The target is Immunity protein 53 of a polymorphic toxin system from Hymenobacteraceae, or possibly one domain of it. The site spans helices, strands and loops, mixing aromatic and charged side chains.

Target sequence: MSDVKERIVKQGFWFYGGSIKKGVMIKAINYDFWYETEKEEGLDMEGEVPKLNENGEMYMITWTDATFNENESFKVGNLDLESTVNLAESVVGKINWIK

Starting nanobody: DVQLVESGGGLVQPGGSLRLSCAYSGSTSGISEVDWYRQAPGKERELVAGILRIKVIDADSTNYADSVKGRFTISRDSAKNTVYLQMNSLKPEDTAVYYCNAVLRVDGRLRRYWGQGTQVTVSS

Predicted starting complex, target first:
Amino acid sequence: MSDVKERIVKQGFWFYGGSIKKGVMIKAINYDFWYETEKEEGLDMEGEVPKLNENGEMYMITWTDATFNENESFKVGNLDLESTVNLAESVVGKINWIK
Amino acid sequence: DVQLVESGGGLVQPGGSLRLSCAYSGSTSGISEVDWYRQAPGKERELVAGILRIKVIDADSTNYADSVKGRFTISRDSAKNTVYLQMNSLKPEDTAVYYCNAVLRVDGRLRRYWGQGTQVTVSS
Repeated sequence: MSDVKERIVKQGFWFYGGSIKKGVMIKAINYDFWYETEKEEGLDMEGEVPKLNENGEMYMITWTDATFNENESFKVGNLDLESTVNLAESVVGKINWIK
Repeated sequence: DVQLVESGGGLVQPGGSLRLSCAYSGSTSGISEVDWYRQAPGKERELVAGILRIKVIDADSTNYADSVKGRFTISRDSAKNTVYLQMNSLKPEDTAVYYCNAVLRVDGRLRRYWGQGTQVTVSS
């Protein structure tokens, strides 16, 4: 895996404790990191292929401050955007998405 | 790299309790989530519980498989670089090798690391 690419597909705000503004982003990444990690460790893949959506991507969630500065805090998302949005909201509550 | 070492497994009677430990070391500052998985003979490895670090609020978010909710509790002691799985009300179907797993970003890529596992056997 040599050409790692990420793109921001959604951004939003959420409020910690009801009042402290924070950010969140959903990113699309162009690799299945579960598959790629097992492959790099030499595990027998038995003809398995990366599990990616129709765009060759999967989603991840990044928790940020209100200026969208990343801080190495993330959650692996799903293959579709809607369920990844739902996952993000299940962790922090309502998110005001600004697209 | 990150190293993970599980401990605390053993033989216990139904209804008993065990506490598993996952000690992590190495380049651990970027760890975002630590998960417990288990694998019974002839079955696929399955997620049991996870603990997610949300740095922007200095808090953790936990999640559990439905089969263990109310019986298992995941927790983290950052001073000891250790994640725990407290397992109460154990049942024979909890018998498995339990593995911890760390998820972090290394060199611009998401990576995961596994421990070697610890055996839990619930039997009379």

Numbering runs sequentially along each chain, without an antibody scheme. All structures and binding outcomes here are computed, not measured.

## Mutant 1

Q: Binder E33 in CDR1 forms a salt bridge with target K75, while V106 in CDR3 has no lasting contact. What does E33Y+V106S do?

A: It scores above the starting design and becomes the current lead. The tyrosine rests against target F74 and K75, and the serine makes no lasting contact. This comparison cannot separate the edits.

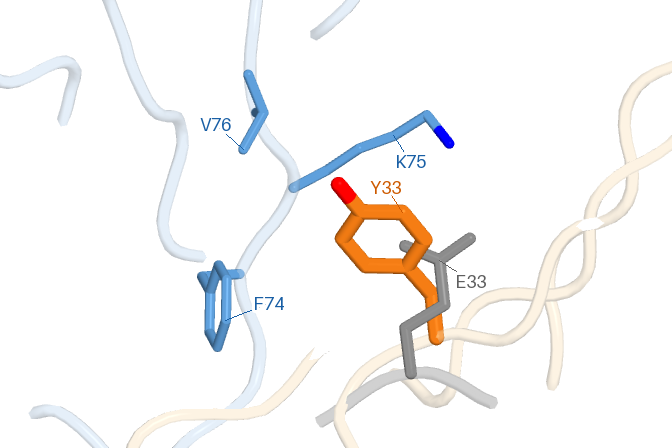
E33Y beside target F74, K75 and V76, with the old side chain gray, the new one orange and target residues blue. Throughout, dashed lines are the polar contacts of just the one model drawn; the description keeps to bonds found in a majority of the models.

## Mutant 2

Q: Binder Y33 lies against target F74 and K75. How does Y33E fare?

A: It is predicted to bind more tightly and is kept. The K75 salt bridge returns, suggesting that charge pairing beats aromatic packing here. Only V106S now differs from the start, so it apparently explains the earlier gain, though no direct contact shows why.

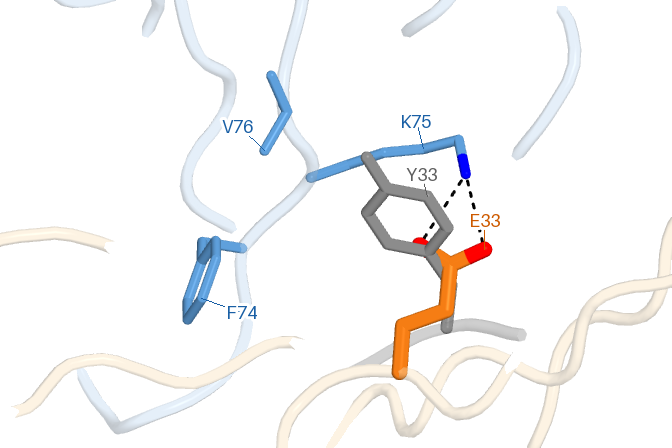
Y33E with target F74, K75 and V76.

## Mutant 3

Q: Binder R105 in CDR3 pairs with target E6, near the like-charged K27. What follows from R105K?

A: Predicted binding is about the same, and arginine stays. Lysine keeps both charge interactions and also touches target F74, so either positive side chain seems to serve.

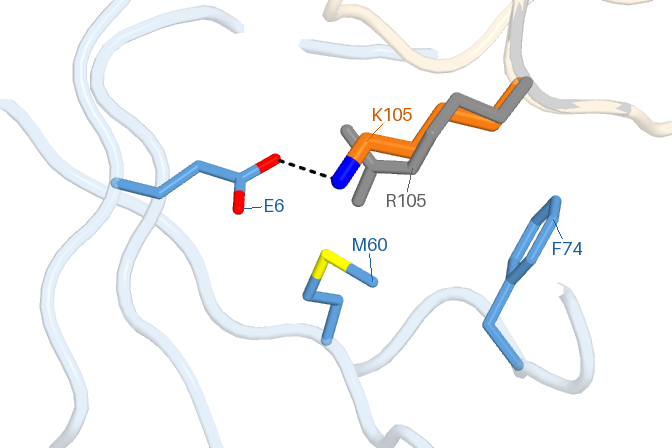
R105K with target E6, M60 and F74.

## Mutant 4

Q: In CDR3, binder V103 contacts target F33 and F74, and R111 forms a salt bridge with target E40. What about V103I+R111N?

A: This mutant scores above the current lead and replaces it. Isoleucine meets the same rings, asparagine only grazes target F33, T37 and E40, and binder R112 gains a salt bridge to target E38. Fuller hydrophobic packing may help, but neither edit is tested alone.

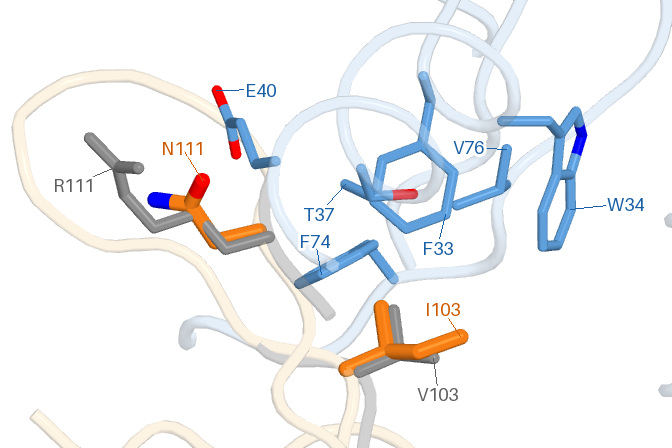
V103I+R111N with target F33, W34, T37, E40, F74 and V76.

## Mutant 5

Q: Binder S32 in CDR1 touches target F74 and hydrogen-bonds to its backbone, while I54 in CDR2 leans on target W63. How does S32G+I54V compare?

A: It scores far below the current lead, with no reliable binding arrangement. Glycine lacks the hydroxyl and valine is shorter, so either loss could be responsible.

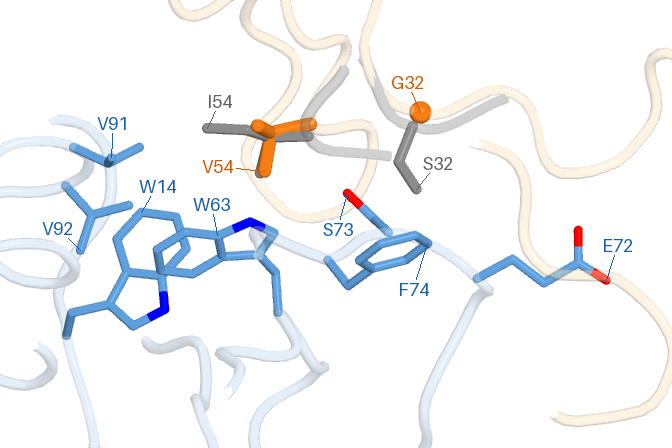
S32G+I54V laid onto the earlier pose, with target W63, E72, S73 and F74.

## Mutant 6

Q: Binder V56 in CDR2 nestles among target K22, W63 and T64, with a backbone hydrogen bond to K22. What does V56Y do?

A: It is predicted to bind far more weakly and is dropped. Its placement is uncertain, perhaps because the ring is too large for valine's space.

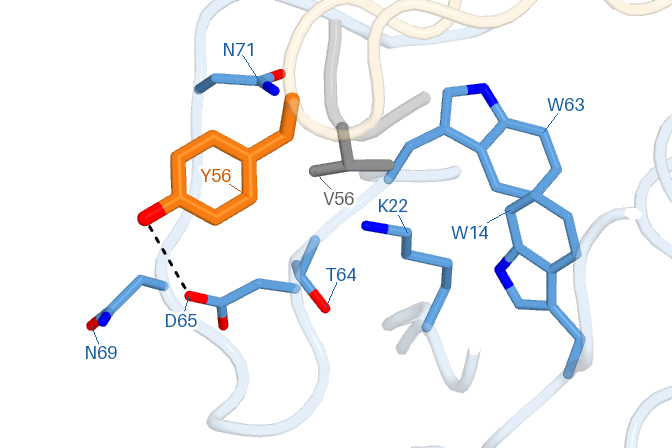
V56Y with target K22, W63, T64 and D65.

## Mutant 7

Q: Binder R105 pairs with target E6, close to K27. What happens with R105F?

A: The mutant falls far below the current lead. Phenylalanine reaches target M60 and F74, but the E6 salt bridge disappears, as does binder I103's contact with F74. Since lysine is tolerated, losing the charge probably matters.

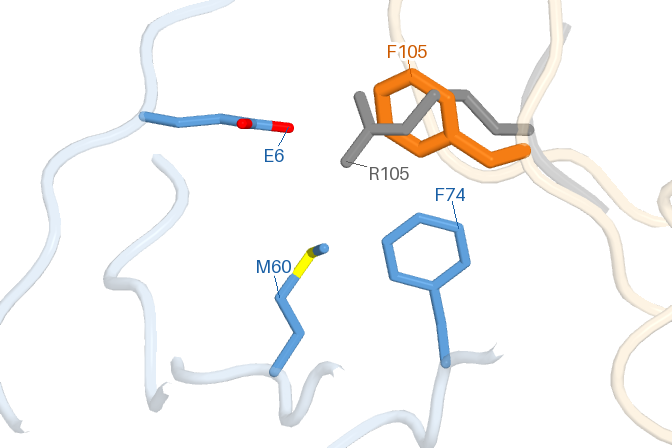
R105F with target E6, M60 and F74.

## Mutant 8

Q: Binder E33 pairs with target K75, and I57 in CDR2 touches target W14, Y16 and K22. How does E33K+I57V fare?

A: Predicted binding is much weaker, with no dependable pose, so both edits are discarded. Lysine would repel K75 and valine would cover less aromatic surface, but their shares are unknown.

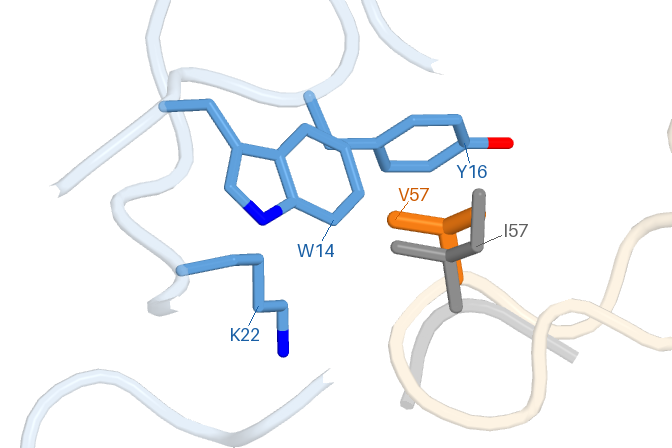
I57V laid onto the earlier pose, with target W14, Y16 and K22.

## Mutant 9

Q: In CDR3, binder L104 brushes target F74, and N111 grazes target F33, T37 and E40. What does L104F+N111H change?

A: It scores below the current lead. Both new residues remain peripheral, while binder R109 loses its salt bridge to target E40. The added bulk may shift the loop.

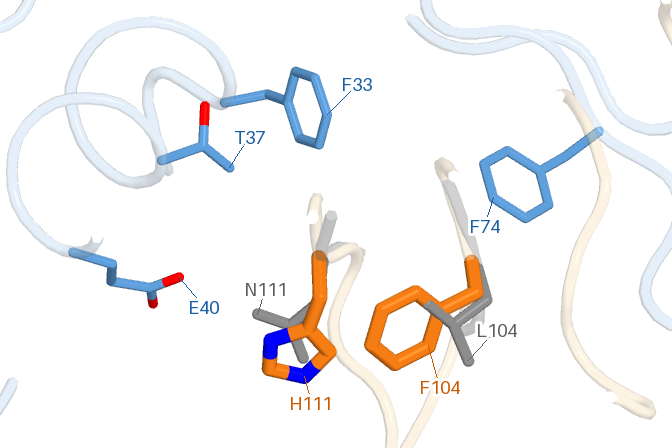
L104F+N111H with target F33, T37, E40 and F74.

## Mutant 10

Q: Binder L110 in CDR3 sits against target F33, M60 and F74, and its backbone hydrogen-bonds to target Y31. What about L110I?

A: It is predicted to bind more weakly, so leucine stays. Isoleucine keeps those contacts, but binder R109 loses touch with Y31. Branching nearer the backbone may fit less well.

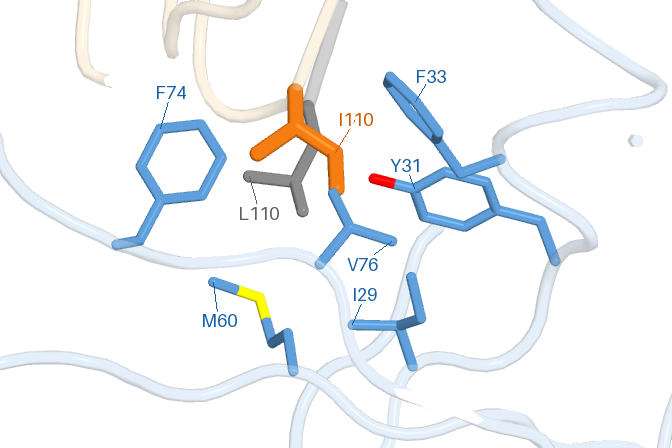
L110I with target Y31, F33, M60 and F74.

## Mutant 11

Q: Binder R53 in CDR2 makes a backbone hydrogen bond to target S73. How does R53F compare?

A: Predicted binding is tighter, making this the current lead. Phenylalanine only skims S73, and binder L52 loses contact with target W63. The contacts do not explain the gain.

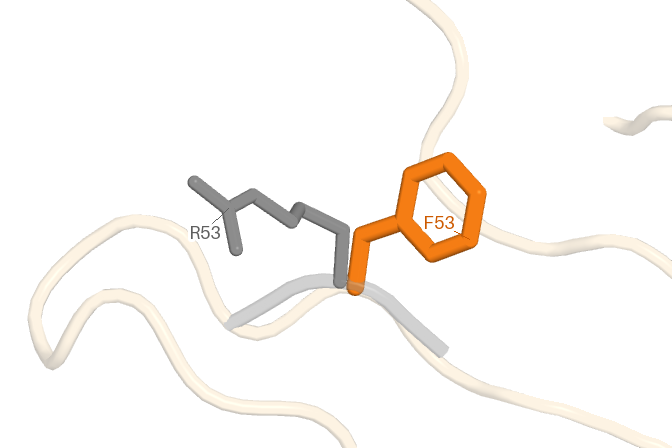
R53F, with no target residue close enough to be drawn.

## Mutant 12

Q: Binder R109 in CDR3 touches target V4 and Y31 and pairs with E40, while binder L110 meets target F33, M60 and F74. What follows from R109K+L110K?

A: It scores far below the current lead and cannot be placed reliably. A charge in leucine's hydrophobic patch is a plausible cause, though R109K may contribute.

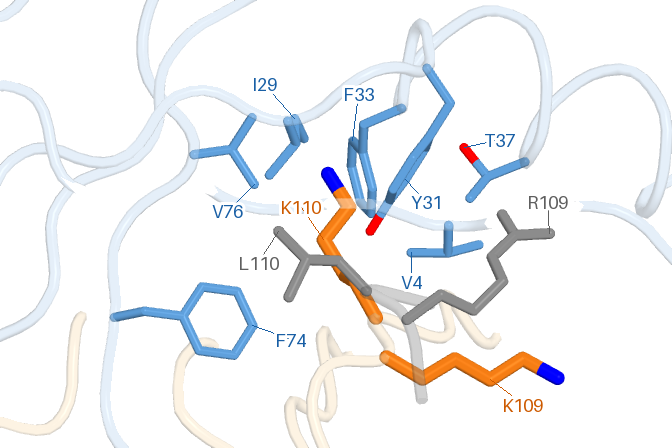
R109K+L110K laid onto the earlier pose, with target V4, Y31, F33 and F74.

## Mutant 13

Q: Binder R109 pairs with target E40, and R112 in CDR3 lies along target F33, W34 and T37, hydrogen-bonding to T37. What does R109S+R112H do?

A: The pair is predicted to bind far more weakly and is dropped. No trustworthy pose emerges. Both edits remove reach and positive charge near an acidic helix, so either could matter.

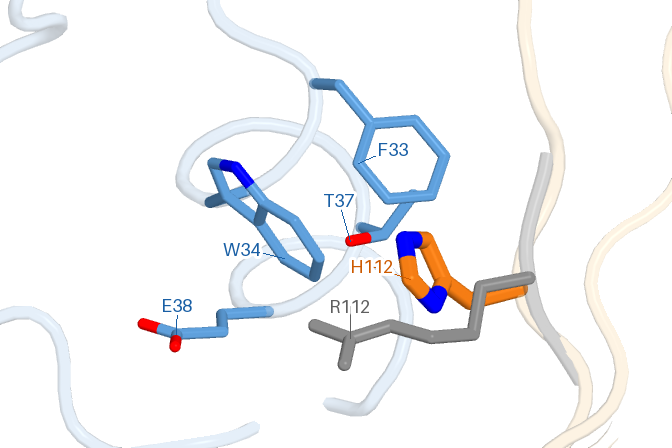
R112H laid onto the earlier pose, with target F33, W34, T37 and E38.

## Mutant 14

Q: Binder L110 still contacts target F33, M60 and F74. How does L110I fare now that the binder carries F53?

A: Again it scores below the current lead. Isoleucine keeps the backbone bond and touches target Y31, F33 and F74, but not M60. The repeat suggests that shape matters as well as hydrophobicity.

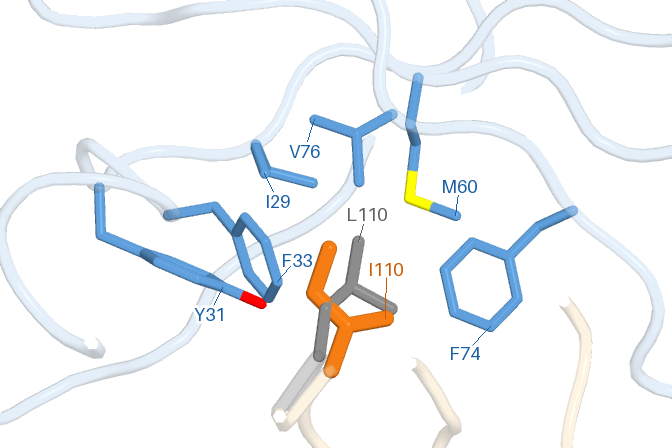
L110I with target Y31, F33, M60 and F74.

## Mutant 15

Q: Binder L110 also holds target Y31 through a backbone hydrogen bond. What happens with L110P?

A: Predicted binding is far weaker, without a credible pose, and leucine remains. Proline lacks a backbone NH, constrains the loop and has less reach, any of which could disrupt this contact.

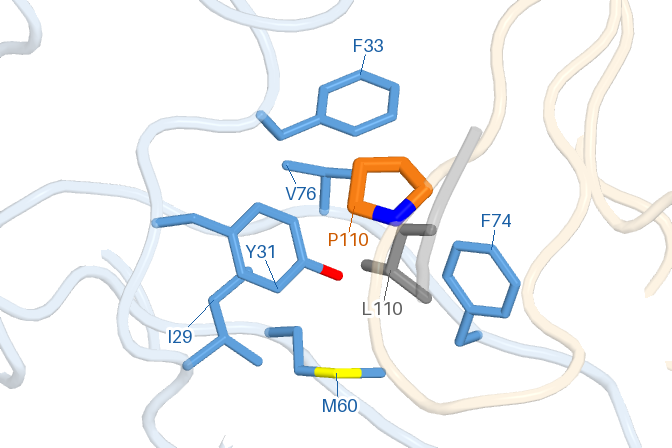
L110P laid onto the earlier pose, with target Y31, F33, M60 and F74.

## Mutant 16

Q: Binder F53 skims target S73, and R105 pairs with target E6. How does F53Y+R105Y compare?

A: It scores below the current lead and is not kept. Binder Y53 makes a backbone hydrogen bond to S73, and Y105 hydrogen-bonds to E6 while touching target M60 and F74. Binder I103 again loses F74. The neutral ring may be a poor substitute for the salt bridge, though F53Y could contribute.

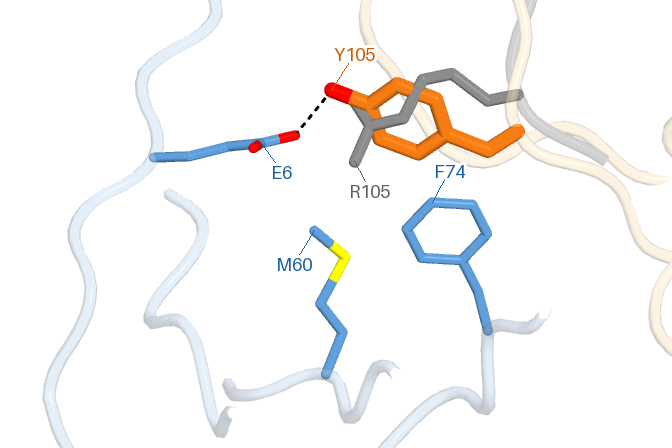
R105Y with target E6, M60 and F74.

## What the target wants

The best design is mutant 11, carrying R53F+V103I+V106S+R111N, and it is predicted to bind far more tightly than the start.

Final sequence: DVQLVESGGGLVQPGGSLRLSCAYSGSTSGISEVDWYRQAPGKERELVAGILFIKVIDADSTNYADSVKGRFTISRDSAKNTVYLQMNSLKPEDTAVYYCNAILRSDGRLNRYWGQGTQVTVSS

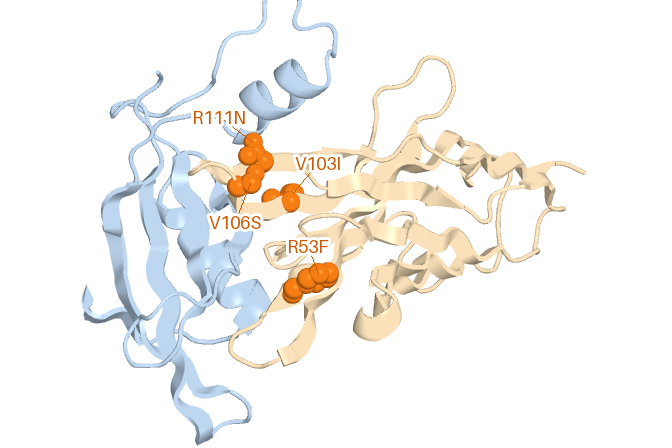
The final complex, with the target pale blue, the binder pale orange and the changed side chains as orange spheres.

The predictions favor aliphatic side chains against the target's aromatic patches. Binder L110 and I103 meet target F33 and F74, while binder I54, V56 and I57 cover the area around target W63, W14 and Y16. Leucine at 110 and a compact residue at 56 have the clearest support.

Around these, the predictions favor complementary charge: binder E33 for target K75, arginine or lysine at 105 for target E6, and R109 for target E40. Binder S32 and R112 add hydrogen bonds and packing, though they and R109 are changed only in paired edits. Binder F53 and S106 are favored for reasons the contacts leave open.

The predictions argue against rings at binder positions 56 and 105, and against isoleucine or proline at 110. Less certainly, they disfavor lysine at 33 or 110 and shortening the side chains that line the interface.